Nanobody designs against nuclear receptor 2C2-associated protein

The target is nuclear receptor 2C2-associated protein from the obscura subgroup.

Target sequence: MNVLTNVKFTCRVSSVLNKDVKQYGKQYMFDQNDDTSWSSDEGTPQWIIMTLDEPQTVTGLSLQFQGGFSGQQFTALVYSHSREGEPTYQETFYPEDINSPQRFYFKDASLTKSCSKIKLVFESMSDLFGRIIVYNFQILS

Starting nanobody, numbered sequentially along the chain: QVQLVESGGGLVQVGGSLRLSCVVSGSFSSFILIGWYRQAPGKRREMVADISGSGGTNYAGSVKGRFTISRDNAKKTSYLQMNNVKPEDTGVYYCRLIGRNSYWGQGTQVTVSS

A model of the two together, with the target as the first chain:
């Protein structure tokens, strides 16, 4: 179940392709439109920061990339509060370079029961220039 | 259906120039990038250049400064201008339409000879 349908949130991303937020901005990860996406500019790392208005129990993530522009490796950093500090949990995932949605479940979800912020850090991408294209992003309960 | 047809390949002398075209036909929604890729015998297909809907371009290091990608939206065509070609530029060149669905052309052969 996607917690983002039940809670207000803010999203920040590392970059947007050609700085064209109208065409490629972060909002297109959440509009349920398979024809729109967040597309980053070049460089490494790329990242997404989600801040949830109310703590949520989370067990995993769902990401849908464009093949050839996927994150080859990312670390999820889970925080029990939105302030500065250490994450309460972190885990590294290695997505496949495919177009279909992929789900990533935390190995120890007992440490992610109260999530107020989550940061995804994409350390490497399948694209030579470090661009990432994300059609859909969900946080799973 | 979407079809991509490459043309303009052929034999070219080392140091010479060649212009490839990719015509996109059929109905499709918006796309993010159109790109050129190449495959030499026995090697993996590699990116050469791409261009975004906003006009931003990127080039593989091996072709930067020698190749230029462009597009003509009215003609639904992408061009790859290849200048100062080298033997390692030999291969089959494919165009790719990158978006919700990804589409490839059939390829056009480029052969660089002395």
């Amino acid at each position: 179940m996607n917690v983002l349908t039940n809670v207000k949130f803010t999203c920040r991303v590392s970059s947007v392709l050609n700085k064209d937020v109208k065409q490629y901005g972060k909002q297109y990860m959440f509009d349920q439109n398979d024809d729109t996406s967040w597309s980053s500019d070049e460089g490494t790392p790329q990242w997404i920061i989600m801040t949830l208005d109310e703590p949520q129990t989370v067990t995993g993530l769902s990401l849908q990339f464009q093949g050839g522009f996927s994150g080859q490796q990312f670390t999820a950093l889970v925080y029990s509060h939105s302030r500065e500090g250490e994450p309460t949990y972190q885990e590294t995932f290695y997505p496949e370079d495919i177009n279909s949605p992929q789900r990533f479940y935390f190995k120890d979800a007992s440490l992610t029961k109260s999530c107020s912020k989550i940061k995804l850090v994409f350390e490497s991408m399948s694209d030579l220039f470090g661009r990432i294209i994300v059609y859909n992003f969900q946080i799973l309960s | 259906q979407v079809q991509l047809v490459e043309s303009g390949g052929g034999l070219v002398q080392v140091g010479g120039s060649l212009r490839l075209s990719c015509v996109v036909s059929g109905s499709f929604s918006s796309f993010i990038l159109i790109g050129w890729y190449r495959q030499a015998p026995g090697k993996r297909r590699e990116m050469v250049a791409d261009i975004s809907g906003s006009g931003g371009t990127n080039y593989a290091g091996s072709v930067k400064g020698r190749f230029t990608i462009s597009r003509d939206n009215a003609k639904k065509t992408s061009y790859l201008q290849m200048n100062n070609v080298k033997p390692e530029d030999t291969g089959v060149y494919y165009c790719r339409l990158i978006g919700r669905n990804s589409y490839w052309g059939q390829g056009t052969q480029v052969t660089v000879s002395s």

The structures and binding changes described here are computed predictions, not experimental observations.

The first design combines N58S in CDR2, its neighbour Y59V, and N101T in CDR3. According to the prediction, these edits make the binder better at holding the target than the starting nanobody. N58 rests against target F129; the shorter serine keeps that contact and adds hydrogen bonds to target E42 and R131. Position 59 only grazes target F129 in either form, and position 101 has no lasting contact. Elsewhere, binder F31 engages target Q23 and Y24, binder L33 trades target F69 for L17, and binder I32 and G99 lose their links to target I133 and Y135, respectively. The serine is a plausible contributor, but no edit is tested alone. This design becomes the baseline, the best so far, on which further edits are made.

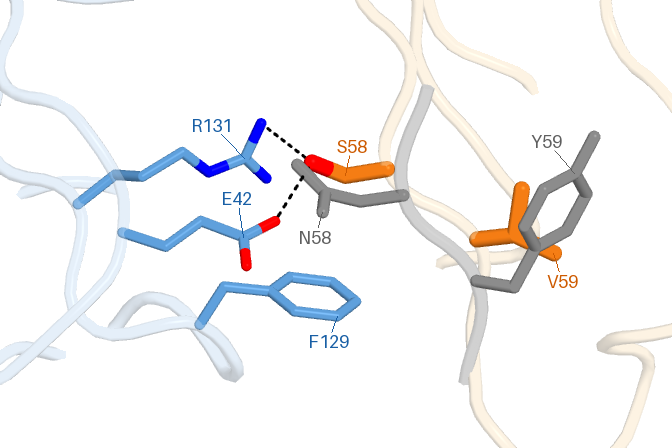
Binder edits N58S and Y59V, with old side chains in gray, new ones in orange, and target E42, F129 and R131 in blue. In every panel, a dashed line is a polar contact in that particular model; the description keeps to bonds found in a majority of the models.

With G53S in CDR2, interaction with the target is predicted to be disfavoured relative to the baseline. The glycine backbone hydrogen bonds to target Y24, while serine bonds to both Q23 and Y24. Although binder S29, S30 and I32 also gain contacts, F31 lets go of target Q23 and Y24, and binder L33 leaves target L17. This shift in CDR1 may cost more than the new bonds supply. G53 stays.

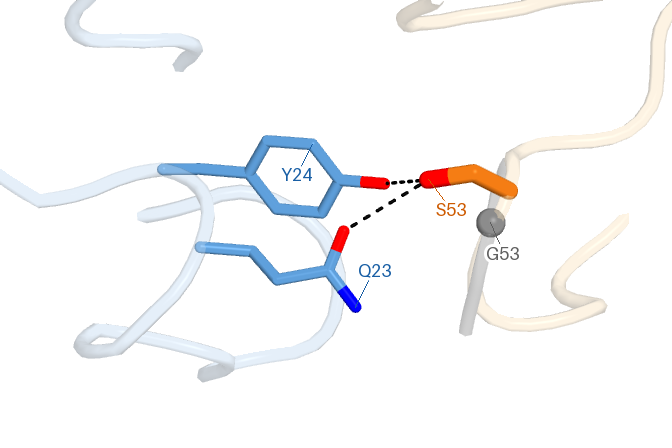
G53S beside target Q23 and Y24.

The next design, L33I in CDR1 with I98K and G99P in CDR3, shows a large loss in predicted affinity. In the baseline, L33 lies against target L17 and Y24, I98 lies against target Q66 and F69, and the G99 backbone bonds to target Q66. The variant cannot be placed reliably, so its contacts are unknown. A differently branched side chain, a charge beside an aromatic ring or proline's restricted backbone could each be responsible. None of the edits is kept.

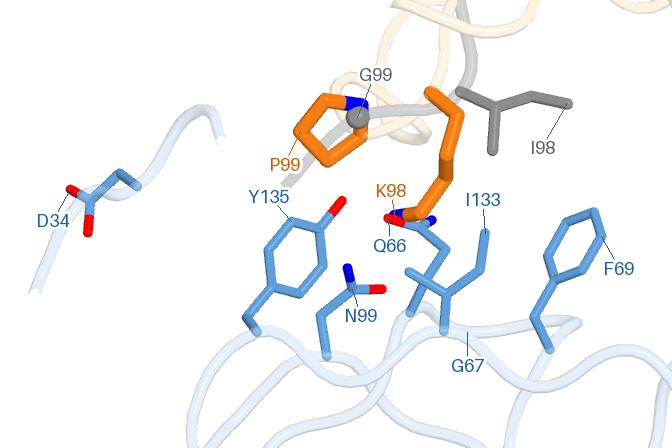
I98K and G99P laid onto the baseline pose, near target residues including Q66, F69 and Y135.

What R100H in CDR3 does, basically, is boost predicted binding. Arginine forms a salt bridge with target D34. Histidine gives this up, but preserves the packing against target D34 and Y135 and the backbone hydrogen bonds to target N99 and Y135. It also bonds to target Q64, and the backbone of binder G99 regains its bond to target Y135. A compact polar ring seems to suit this spot better than a long charged chain. R100H joins the baseline.

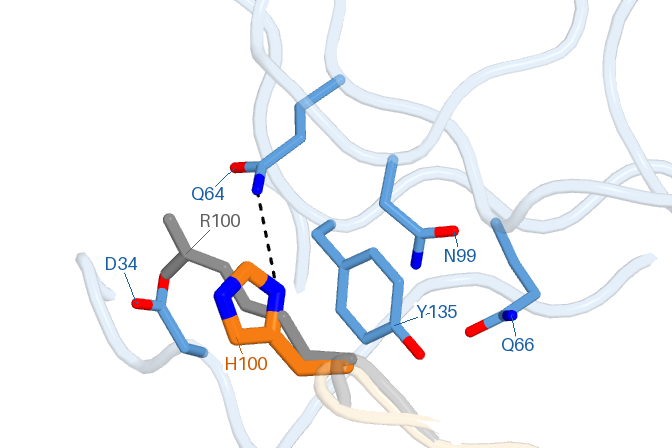
R100H among target D34, Q64, Q66, N99 and Y135.

In models of the complex, the G99E variant binds far less favourably than the baseline. This CDR3 glycine bonds through its backbone to target Q66 and Y135, and with glutamate no dependable binding arrangement emerges. Such a close backbone approach may require glycine's small size or flexibility, which would also fit the design containing G99P. G99 is retained.

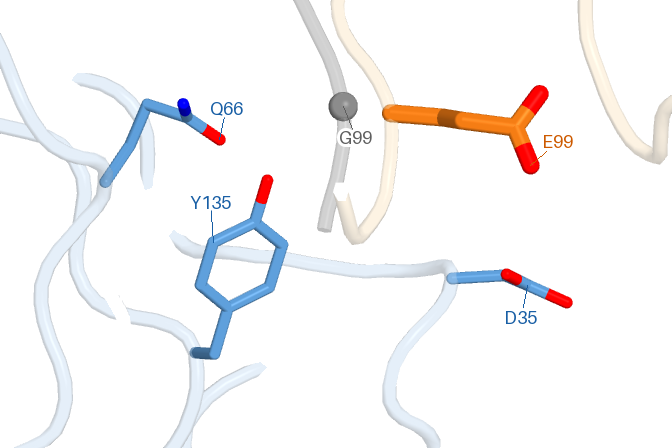
G99E laid onto the baseline pose, with target D35, Q66 and Y135.

If the binder acquires F31E in CDR1, the complex is expected to be much less stable. F31 sits against target Q23 and makes a backbone hydrogen bond to target Y24; how the variant would sit is unresolved. Glutamate removes a broad packing surface and brings negative charge near target D20, and either could hurt. The baseline is unchanged.

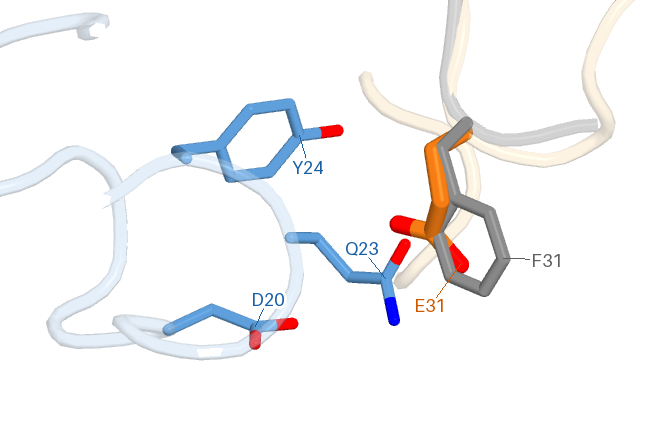
F31E laid onto the baseline pose, with target D20, Q23 and Y24.

According to the prediction, S52L in CDR2 makes the binder far worse at holding the target. Serine hydrogen bonds to target N18 while tucked against target Y24. The variant has no trustworthy placement, but leucine lacks the hydroxyl and is probably too bulky here. S52 stays.

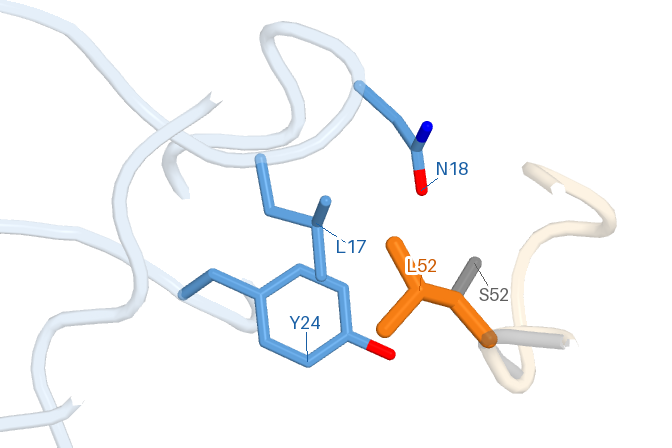
S52L laid onto the baseline pose, with target L17, N18 and Y24.

With R96N in CDR3, interaction with the target is predicted to be strongly disfavoured. Arginine reaches the backbone of target G67 and hydrogen bonds to it. Asparagine is also polar but likely too short to span that distance, though the modelled complex is too uncertain to confirm this. The edit is dropped.

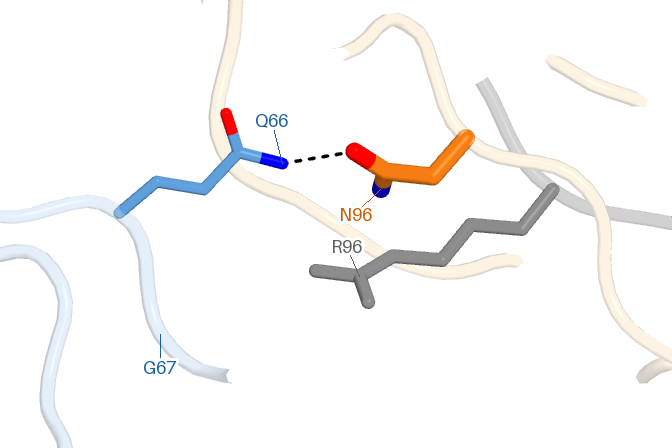
R96N near target Q66 and G67.

Variant S102D, in CDR3, shows a gain in predicted affinity. Both serine and aspartate hydrogen bond to target Q66. Nearby, the backbone of binder G99 switches from target Y135 to target N99, and binder H100 gains a bond to the backbone of target D34. The carboxylate may be a better acceptor for the glutamine amide, but the contacts do not clearly explain the gain. S102D is carried forward.

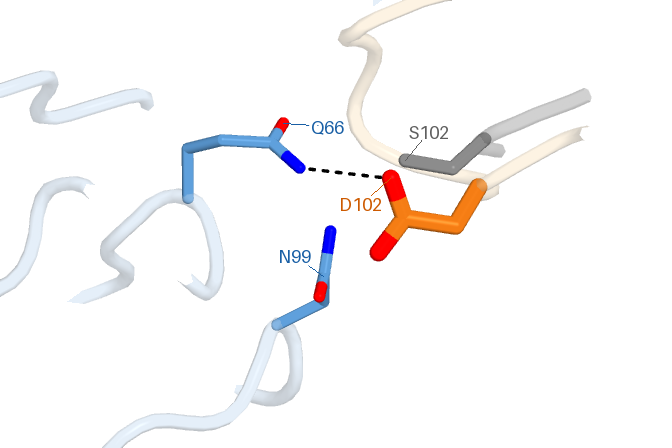
S102D with target Q66 and N99.

In the model, the effect of S29H in CDR1 is to boost binding. Serine only brushes target D35, whereas histidine presses against it and forms a hydrogen bond. Binder F31 now touches that aspartate too, although H100 loses its bond to the backbone of target D34. Histidine's longer reach appears to turn a marginal contact into a useful one. S29H enters the baseline.

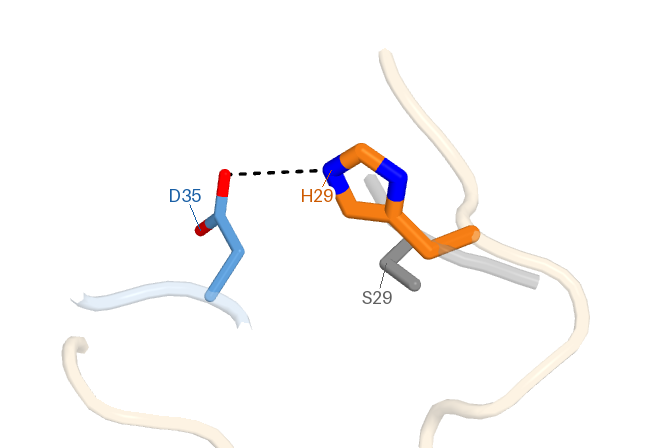
S29H beside target D35.

In models of the complex, the L33W variant binds far less favourably than the baseline. This CDR1 leucine meets a hydrophobic patch formed by target L17 and Y24, and the variant finds no convincing fit. Tryptophan is probably too large. A need for leucine's shape would also agree with the design containing L33I, though that one carries other edits. L33 remains.

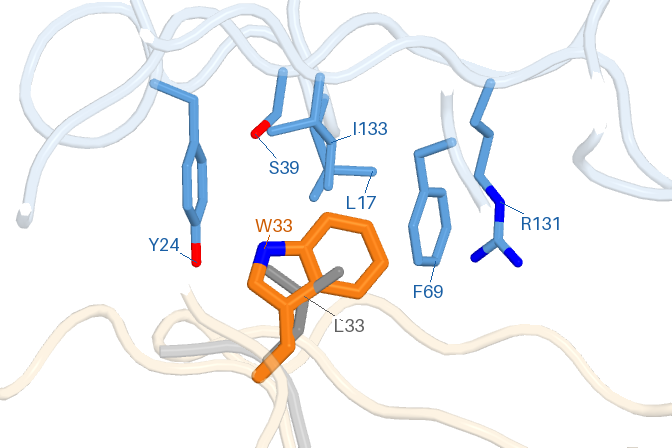
L33W among target L17, Y24, S39, F69, R131 and I133.

If the binder acquires S54N in CDR2, the complex is expected to be less stable. Serine nestles against target N18 and D20 and hydrogen bonds to target D20 and Q23. Asparagine bonds to target N18 and D20, but loses the packing and the link to Q23. The small hydroxyl side chain seems to fit this polar site more closely than an amide, and S54 is kept.

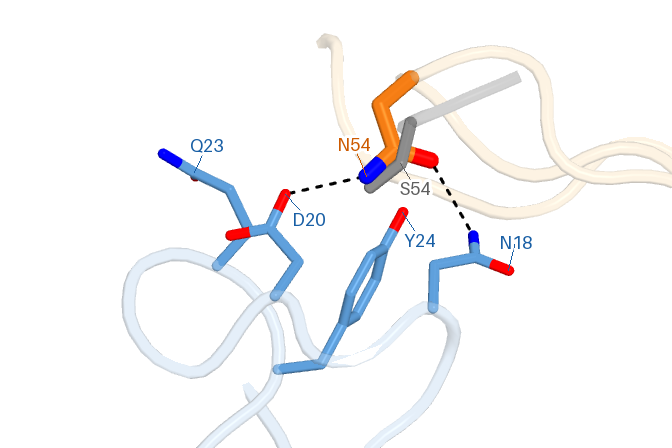
S54N with target N18, D20, Q23 and Y24.

According to the prediction, combining S54G, S58A and I98T makes the binder much worse at holding the target. No reliable structure results. Chemically, the edits remove the hydroxyl facing target D20 and Q23, remove the one facing target E42 and R131, and shrink the hydrophobic surface offered to target Q66 and F69. Their effects cannot be separated, and the baseline stands.

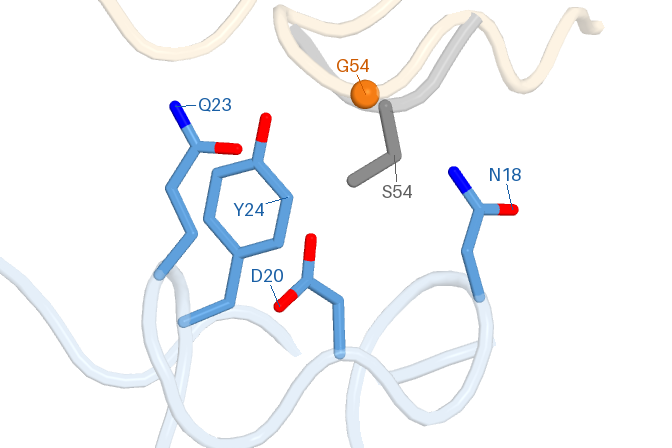
S54G with target N18, D20, Q23 and Y24.

With D50Q, S54M and S58K together in CDR2, interaction with the target is predicted to be heavily disfavoured. The binder's position is again uncertain. Neutral glutamine cannot keep the salt bridge between binder D50 and target R131, methionine puts nonpolar bulk beside target D20, and lysine brings positive charge near target R131. Any of these could contribute, and none is adopted.

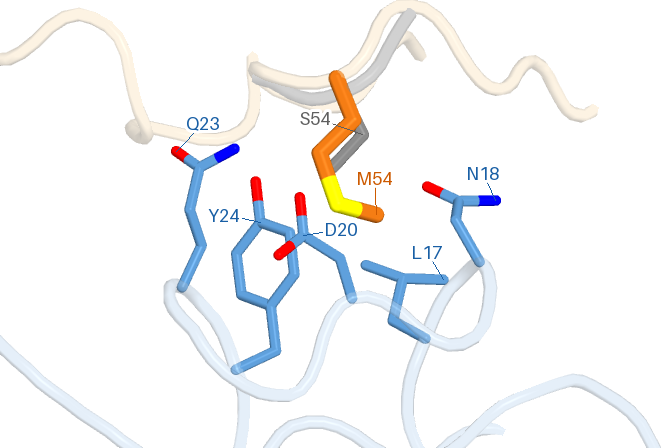
S54M laid onto the baseline pose, with target L17, N18, D20, Q23 and Y24.

Variant S52T shows a large loss in predicted affinity. Serine touches target L17 and Y24 and bonds to target N18; threonine keeps only the L17 contact. Binder H29 loses its bond to target D35, and binder F31 loses its hold on target Q23 and its backbone bond to Y24. New packing by binder I32 and L33 does not compensate. Since threonine retains a hydroxyl, this result and S52L together suggest that there is little room for anything larger than serine. S52 stays.

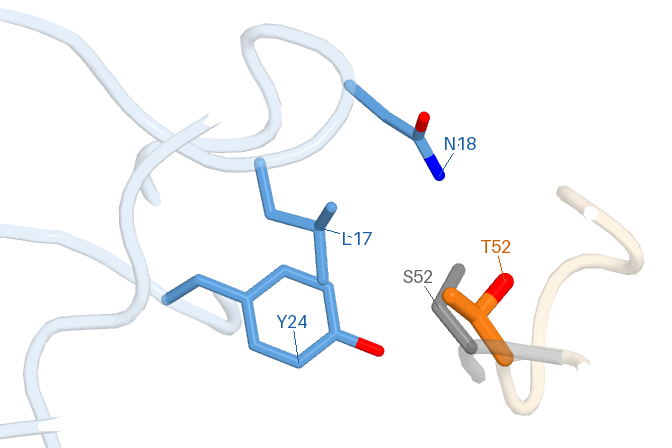
S52T with target L17, N18 and Y24.

The best design overall carries S29H, N58S, Y59V, R100H, N101T and S102D, and is predicted to bind far better than the starting nanobody.

Final sequence: QVQLVESGGGLVQVGGSLRLSCVVSGSFHSFILIGWYRQAPGKRREMVADISGSGGTSVAGSVKGRFTISRDNAKKTSYLQMNNVKPEDTGVYYCRLIGHTDYWGQGTQVTVSS

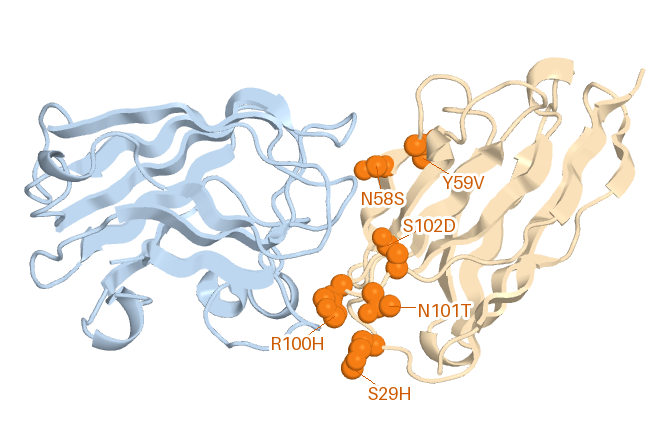
The final complex, with the target in pale blue, the binder in pale orange, and side chains that differ from the start as orange spheres.

Against this target, the predictions favour small residues in CDR2. Binder S52, G53 and S54 fit against target L17, N18, D20, Q23 and Y24, while binder S58 bonds to target E42 and R131. Alongside them, the binder's acidic D50 pairs with target R131, and its framework M47 covers target F129. In CDR1, they favour a polar side chain long enough to reach target D35 (H29), an aromatic ring against target Q23 and Y24 (F31), and a medium hydrophobic side chain against target L17 and Y24 (L33).

In CDR3, the favoured arrangement has the long R96 reaching target G67, the hydrophobic I98 on target F69, glycine at binder position 99, the H100 ring against target D34 and Y135, and D102 bonding to target Q66. Support for D50, S58 and I98 comes only from contacts and combined edits, and for M47 from contacts alone. The predictions argue against adding bulk at binder positions 33, 52, 53, 54 or 99, replacing F31 with an acid, or shortening R96. They also disfavour gaining a local hydrogen bond at the expense of the packing between CDR1 and the target.